The binder covered a largely hydrophobic stretch of β-strands on the bacterial ribosome maturation factor RimM, a surface bordered by acidic loop residues and a short helix.

Target sequence: MQHSDCFQLGYIAKLHGYKGEVSLFLDVTNPEDYRTLDAFFIDINGQLTPFFVKSFVLKNKGFAAVKLEGVDSENDAKVILRKSCYLPISILPELDDKHFYDHEIIGFKLIDTRFGETGIIEQVIDNSVNPLLLVMNGDKEILIPFIDGLVQKVDRKAKTLHVTSPEGLIEMYMG

Starting minibinder sequence: SPNWTPKQIAAVLYLESLRFIKENPGRKREVLRKFSEKKDELGREYPGHRDVFEEVLRRLERKLQ

Predicted starting complex, target first:
Amino acid sequence: MQHSDCFQLGYIAKLHGYKGEVSLFLDVTNPEDYRTLDAFFIDINGQLTPFFVKSFVLKNKGFAAVKLEGVDSENDAKVILRKSCYLPISILPELDDKHFYDHEIIGFKLIDTRFGETGIIEQVIDNSVNPLLLVMNGDKEILIPFIDGLVQKVDRKAKTLHVTSPEGLIEMYMG
Amino acid sequence: SPNWTPKQIAAVLYLESLRFIKENPGRKREVLRKFSEKKDELGREYPGHRDVFEEVLRRLERKLQ
Repeated sequence: MQHSDCFQLGYIAKLHGYKGEVSLFLDVTNPEDYRTLDAFFIDINGQLTPFFVKSFVLKNKGFAAVKLEGVDSENDAKVILRKSCYLPISILPELDDKHFYDHEIIGFKLIDTRFGETGIIEQVIDNSVNPLLLVMNGDKEILIPFIDGLVQKVDRKAKTLHVTSPEGLIEMYMG
Repeated sequence: SPNWTPKQIAAVLYLESLRFIKENPGRKREVLRKFSEKKDELGREYPGHRDVFEEVLRRLERKLQ
């Protein structure tokens, strides 16, 4: 399994006690979707290393108390501290028609309610100001901010994202 | 990988099986059969850990019902 087959689930944030329990930060839209998480990868020195979950207790603010098989001491837990955690992209829960995972929409066609077909979604950019969609139309790069009410529909069958962007925004990039 | 424990080998087989079934809906019976064959192969390679691979098959079966 390669990194390109996976999405980043989060990272090991903290150690707890002396018996290898850790705190996992779930960097995901809805941590509740992962209540039954029973295995995942940890990136240890560039290698996606698999672990079974012995216990998983969802906590506040996207943290979970986790006990992993084979992580039984403080020294074991130190090896995985601050390491990124991954799951295969294909096992992501499917969301409703207005919600999606960032990885899901890469390559989708963006369709604006006023402008129409705008381009292909190249990237979701998380910057210090706000998340942005990078949409490519030939050589033109169109940056669309994730604002409330932007997304009208995610059509997974057609691989299209239907949006209502701010009036005039797309035209500004298209010149 | 060459340095993984039998439990880690079982965990990657489990995650690969879930991936394959998600990508090929309707082929879960084939995945379970292939996993059972691999379980037997790994049980011969790691005879002190047959229970590890047998438990992973049961876990996979429960996940797929």

The 65-residue binder laid its first helix across RimM Ala39 to Phe41 and Pro50 to Phe52, reaching Pro88, Ser90 and Ile91. Its third helix met target Asp38 and Phe52. Structures and outcomes alike were computed rather than measured, with each substitution judged from a predicted interface. Every design was made from, and compared with, the best binder so far, called the reference.

## Design 1: positions 16 and 59

Glu16→Ala with Arg59→Glu was predicted to weaken binding. Glu16 had touched target Met1, while Arg59 had lain against target Phe52 and hydrogen-bonded to the Asp38 backbone. The variant could not be placed reliably. Repulsion between the new glutamate and that aspartate was plausible, but either substitution could have been responsible.

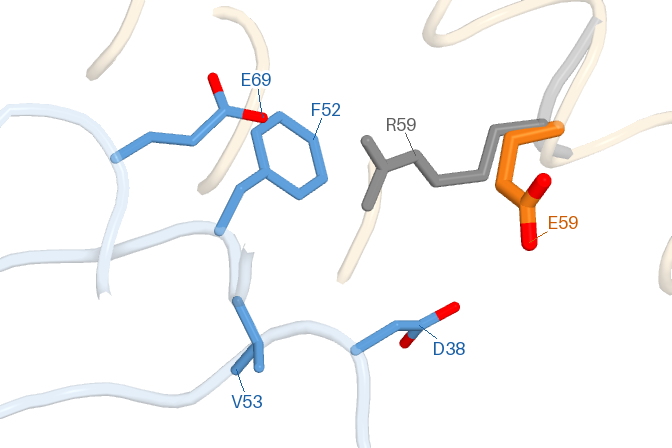
Arg59→Glu, overlaid on the reference pose near target Asp38 and Phe52, with the old side chain gray, the new one orange and target residues blue. In every panel, a dashed line is a polar contact in that particular model; the text counts only contacts that most of the models share.

## Design 2: position 15

Leu15→Asn greatly weakened predicted binding. The leucine had rested on RimM Ala39, Phe40 and Phe41, and no dependable complex emerged without it. A polar amide was probably a poor partner for this hydrophobic patch.

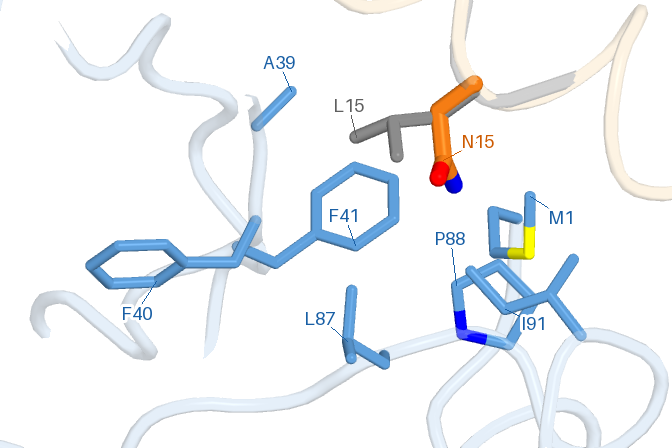
Leu15→Asn, overlaid on the reference pose beside target Ala39, Phe40 and Phe41.

## Design 3: position 23

Binding was predicted to weaken with Glu23→Lys. The glutamate had leaned on target Ser90, and the variant's placement was uncertain. That contact alone did not explain the cost of reversing the charge.

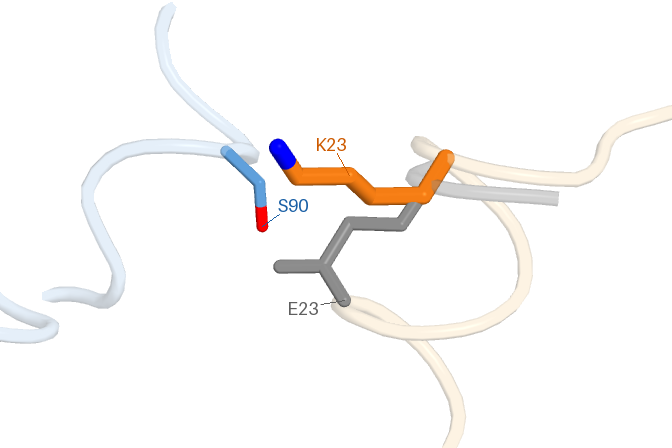
Glu23→Lys, overlaid on the reference pose near target Ser90.

## Design 4: positions 1 and 15

Ser1→Thr and Leu15→Trp together were predicted to weaken binding severely. Binder Ser1 had made no lasting contact, so suspicion fell on the tryptophan, perhaps too bulky for leucine's place on target Ala39 to Phe41. No trustworthy arrangement was available to confirm this.

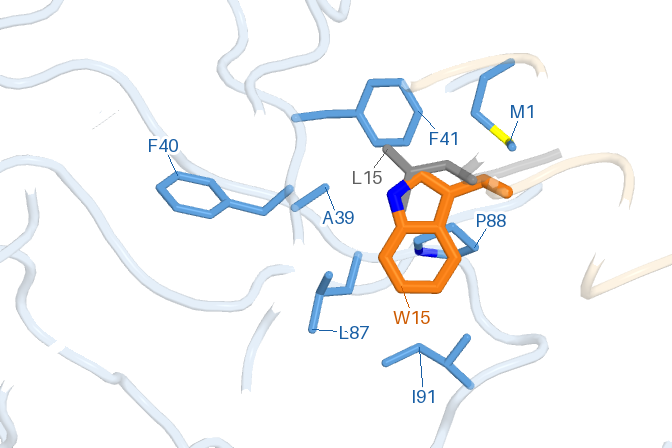
Leu15→Trp near target Ala39, Phe40, Phe41 and Pro88.

## Design 5: positions 11 and 19

Pairing Ala11→Trp with Arg19→Phe made predicted binding much weaker. Ala11 had sat against RimM Pro50, Phe51 and Phe52, while Arg19 had touched target Met1 and Pro88 and formed a salt bridge with Asp5. With the new complex poorly defined, crowding by the indole and loss of the charge pair both remained possible causes.

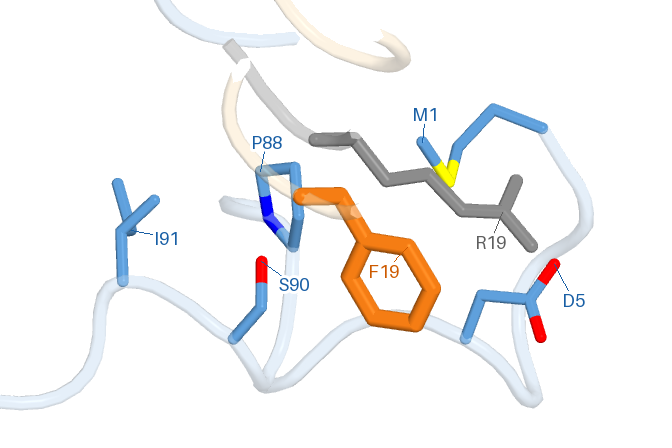
Arg19→Phe near target Met1, Asp5 and Pro88.

## Design 6: positions 19 and 59

Arg19→Ala with Arg59→Lys was predicted to strengthen binding greatly. Ala19 gave up target Met1 and Asp5 but stayed on Pro88, and its backbone hydrogen-bonded to Ser90. Lys59 remained against target Phe52 and replaced the hydrogen bond to the Asp38 backbone with a salt bridge to its carboxylate. Binder Lys7 also reached Phe52. Closer seating of the helix or the new charge pair may have helped, but their effects were not separated. Both substitutions entered the reference.

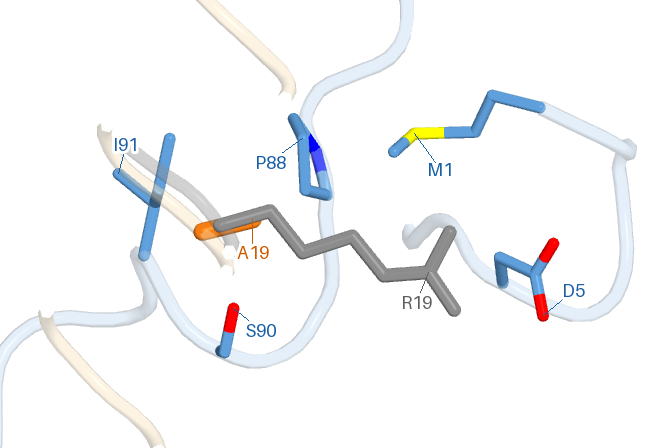
Arg19→Ala near target Asp5, Pro88 and Ser90.

## Design 7: position 12

Val12→Asn strengthened predicted binding and was carried forward. Valine had touched RimM Phe41 and Pro50, whereas asparagine kept only Pro50. Binder Ala10 and Ala11 gained contact with target Phe52 and Phe51, respectively, as binder Lys7 left Phe52. The benefit may therefore have come from how the neighboring helix settled.

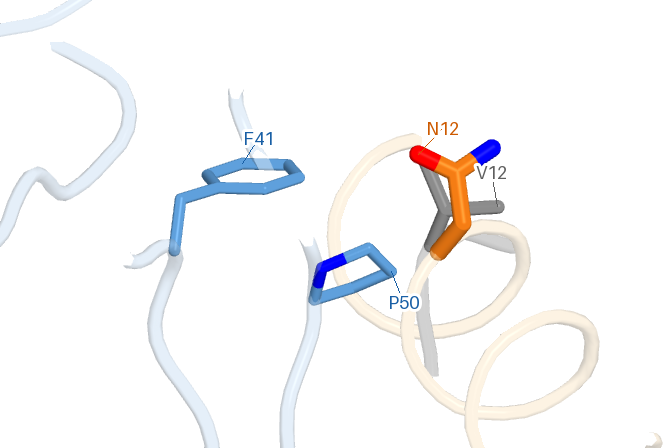
Val12→Asn beside target Phe41 and Pro50.

## Design 8: positions 8 and 59

With Gln8→Val and Lys59→Asn, binding was predicted to weaken sharply. Val8 kept glutamine's contact with target Pro50 and added Thr49, and binder Glu23 and Gly26 gained backbone hydrogen bonds to target Val154 and Gln152. The short, neutral Asn59, however, lost both target Phe52 and the Asp38 salt bridge, a loss that plausibly outweighed those gains.

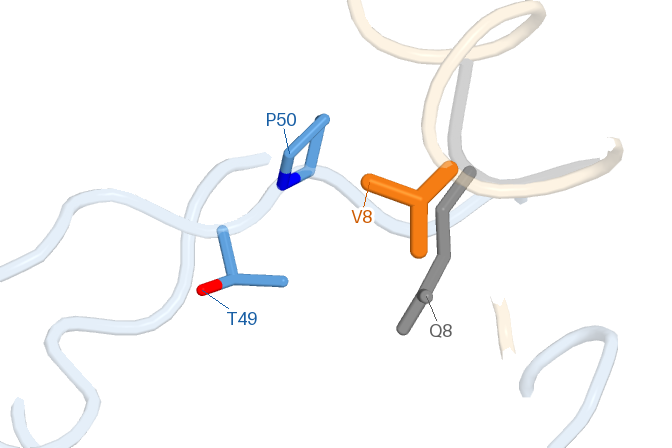
Gln8→Val near target Thr49 and Pro50, with the old binder overlaid on the new pose.

## Design 9: positions 16 and 19

Glu16→Gln plus Ala19→Leu was predicted to weaken binding. Gln16 still touched target Met1 but lacked glutamate's hydrogen bond to its backbone. Leu19 reached target Met1 and Asp5 as well as Pro88, yet lost the backbone hydrogen bond to Ser90. Binder Glu23 also left Ser90, while binder Leu15 gained Pro88. The extra packing apparently did not repay the lost hydrogen bonds.

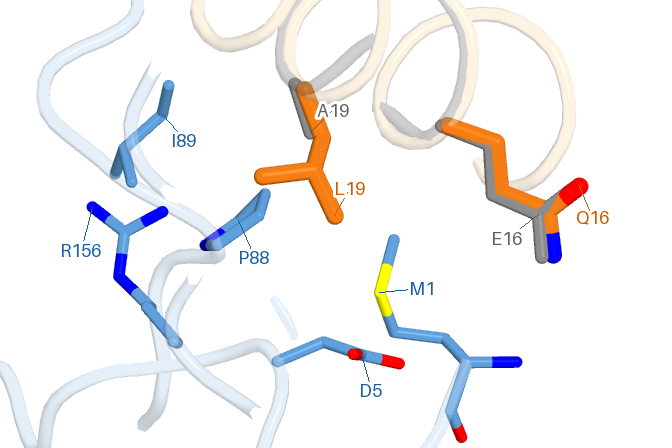
Ala19→Leu and Glu16→Gln near target Met1, Asp5 and Pro88, with the old binder overlaid on the new pose.

## Design 10: position 23

Glu23→Phe weakened predicted binding considerably. Both side chains lay against RimM Ser90, although binder Ala10 lost target Phe52 in the variant. Since lysine had also fared poorly here, the negative charge probably mattered.

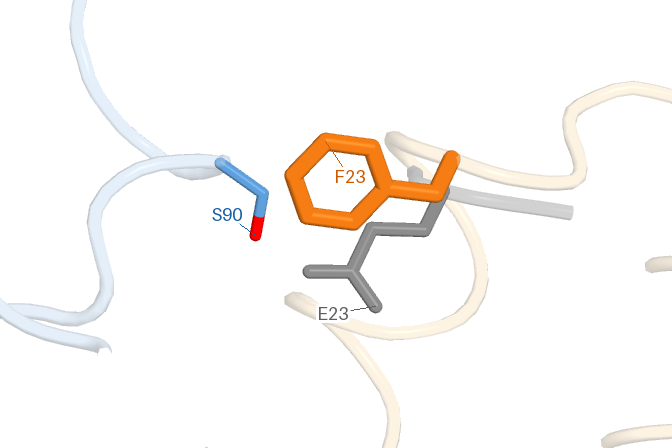
Glu23→Phe beside target Ser90.

## Design 11: positions 2 and 56

Pro2→Asp and Val56→Ala together were predicted to strengthen binding substantially, and this design became the reference. Neither residue at position 2 engaged the target steadily. Ala56 retained valine's contact with RimM Phe52, and binder Lys63 gained a hydrogen bond to target Thr36. The smaller side chain may have let the third helix approach more closely, though a contribution from Asp2 could not be excluded.

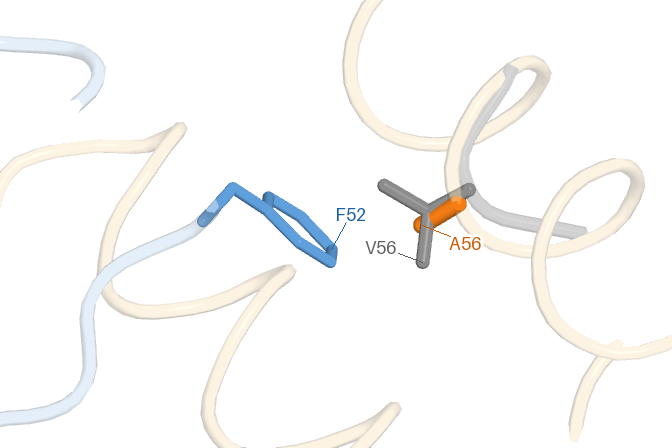
Val56→Ala beside target Phe52, with the old binder overlaid on the new pose.

## Design 12: position 15

Predicted binding was far weaker with Leu15→Tyr. Leucine's fit on target Ala39 to Phe41 gave way to a complex that could not be modelled with confidence. As with tryptophan, a large, rigid ring seemed ill suited to the site.

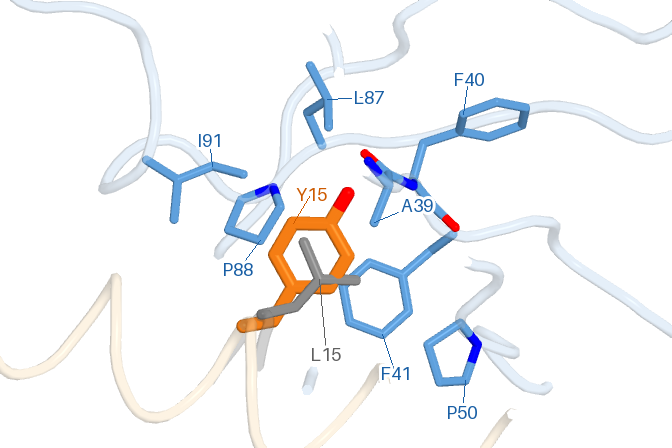
Leu15→Tyr near target Ala39, Phe40, Phe41 and Pro50.

## Design 13: positions 11 and 16

Ala11→Val combined with Glu16→Arg was predicted to weaken binding markedly. Val11 still met RimM Pro50 to Phe52, and Arg16 touched target Met1 without the former hydrogen bond. The binder shifted, its Trp4 leaving target Thr49 and its Ala10 leaving Phe52. The branched valine may have wedged the helix outward, although the charge reversal could also have contributed.

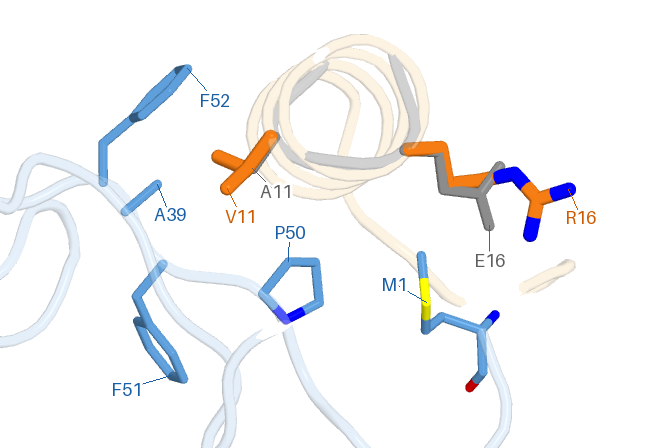
Ala11→Val and Glu16→Arg near target Met1 and Pro50 to Phe52, with the old binder overlaid on the new pose.

## Design 14: positions 10 and 25

Ala10→Leu with Pro25→Phe greatly weakened predicted binding. Leu10 stayed on target Phe52, but Phe25 lost proline's contact with target Val151. Binder Lys7 and Val52 gained target Glu69, while binder Leu18 and Lys59 parted from target Ile91 and Phe52, respectively. Either larger side chain could have disturbed the fit.

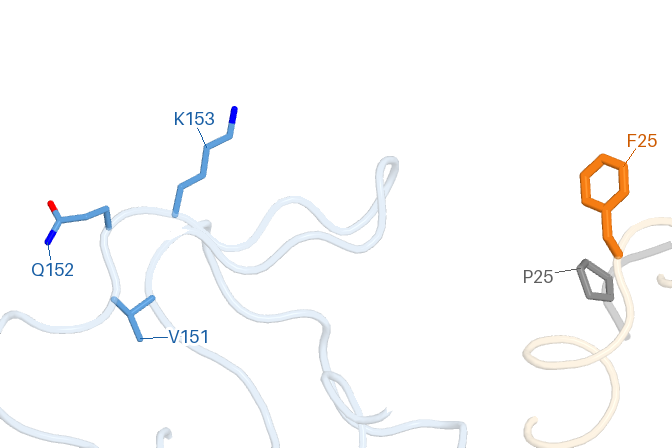
Pro25→Phe near target Val151, Gln152 and Lys153.

## Design 15: positions 12 and 22

Binding was predicted to weaken with Asn12→Ile and Lys22→Glu. Ile12 added target Phe41 to the Pro50 contact, Glu22 remained on target Ser90, and binder Glu16 lost target Met1. Isoleucine thus echoed the less favored valine at position 12, but placing a carboxylate near RimM Glu94 and Asp97 offered another possible explanation.

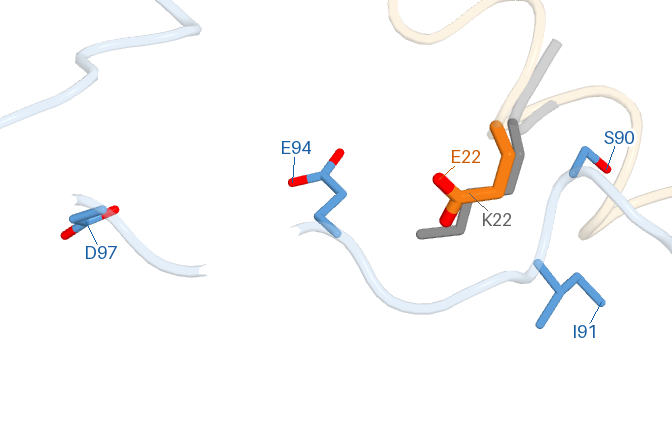
Lys22→Glu near target Ser90, Glu94 and Asp97.

## Design 16: position 24

Asn24→Asp left predicted binding essentially unchanged and was not retained. Asparagine had only grazed RimM Gln152 and Lys153, and aspartate found no consistent partner. Although binder Glu23 lost its contact with target Ser90, this loop position appeared to contribute little.

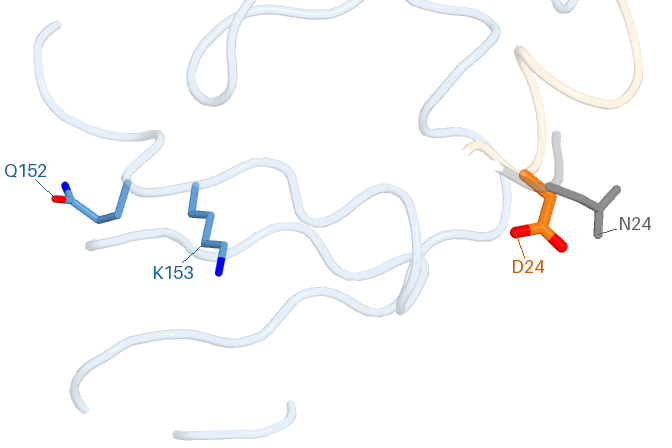
Asn24→Asp near target Gln152 and Lys153.

## Design 17: positions 11 and 15

Together, Ala11→Ile and Leu15→Met were predicted to weaken binding severely. Ile11 kept target Pro50 to Phe52, while Met15 held target Ala39 and Phe41 but exchanged Phe40 for Pro88. Binder Trp4, Ala10 and Asn12 lost target Thr49, Pro50's neighbor Phe52, and Pro50 itself, respectively. The resemblance to Design 13 suggested that bulk at position 11 lifted the helix, though methionine may have shared the blame.

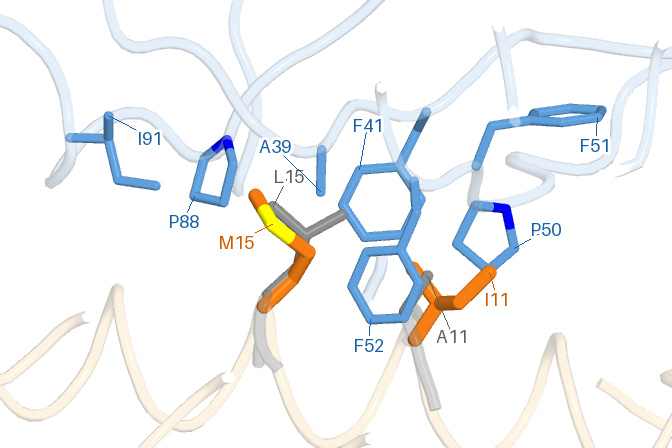
Leu15→Met and Ala11→Ile near target Ala39, Phe41, Pro50 and Phe52.

## Design 18: position 7

Lys7→Ile made no appreciable difference to predicted binding, and the reference stood. Both side chains merely brushed RimM Phe52 and Glu69, which probably explained why a charge could be exchanged for a hydrocarbon here.

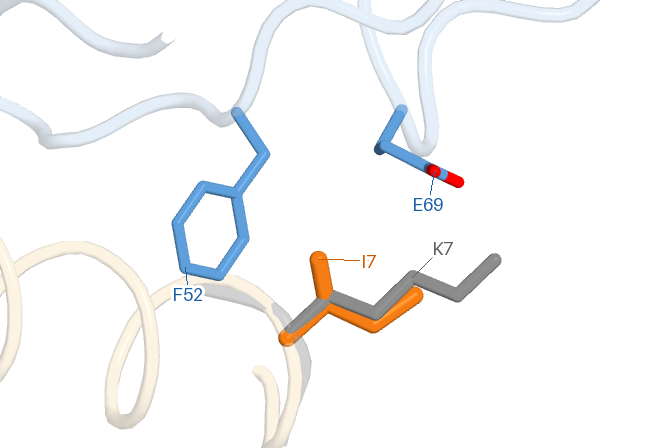
Lys7→Ile near target Phe52 and Glu69.

## Design 19: position 8

Gln8→Ser was predicted to weaken binding. Glutamine had rested against target Pro50, which serine scarcely reached. The longer side chain presumably helped to cover the proline ring.

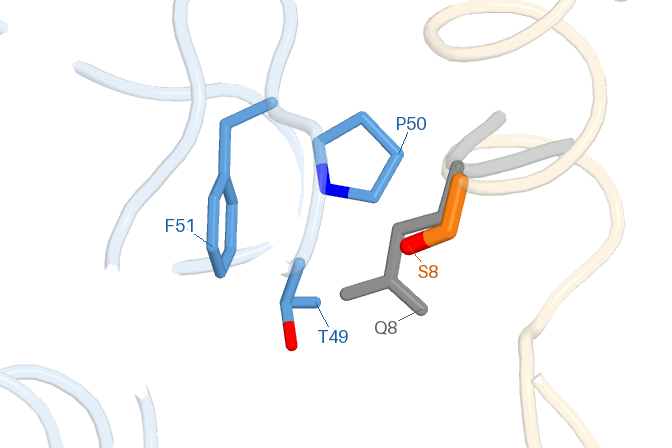
Gln8→Ser near target Thr49, Pro50 and Phe51.

## What the predictions favored

Design 11 was the best overall, with far stronger predicted binding than the start. It carried Pro2→Asp, Val12→Asn, Arg19→Ala, Val56→Ala and Arg59→Lys.

Final sequence: SDNWTPKQIAANLYLESLAFIKENPGRKREVLRKFSEKKDELGREYPGHRDVFEEALRKLERKLQ

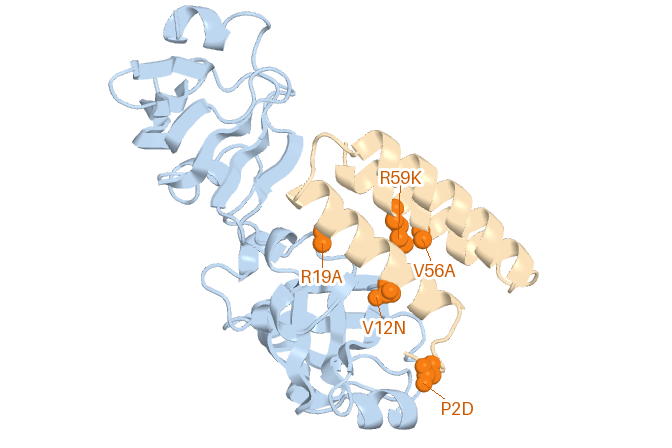
The whole final complex, with the target pale blue, the binder pale orange and side chains that differ from the start shown as orange spheres.

The predictions favored a close-fitting hydrophobic center on the binder's first helix: leucine at position 15 on RimM Ala39 to Phe41, and alanine at 11 against target Pro50 to Phe52. Binder Trp4, Tyr14 and Leu18 extended this surface, with Tyr14 also hydrogen-bonding to target Asp38, but were never varied. Beside target Pro50, glutamine was preferred to serine at position 8, and asparagine to valine at 12. The best design had alanine at 10, 19 and 56, although the evidence for small side chains there, as at 11, came only from paired substitutions.

Around this center, the favored design matched the target's polar groups. Binder Glu16 hydrogen-bonded to the target's Met1 backbone, and Glu23 formed a salt bridge with target Arg156, a likely reason to keep an acid there. On the third helix, Lys59 lay on target Phe52, while Lys63 hydrogen-bonded to target Thr36 and supplied the salt bridge to Asp38.

The changes to avoid, by these predictions, were a polar amide or aromatic ring at position 15, loss of the acid at 23 and, less certainly, added bulk at 11 or 19, replacement of Glu16, and an acidic or short neutral residue at 59.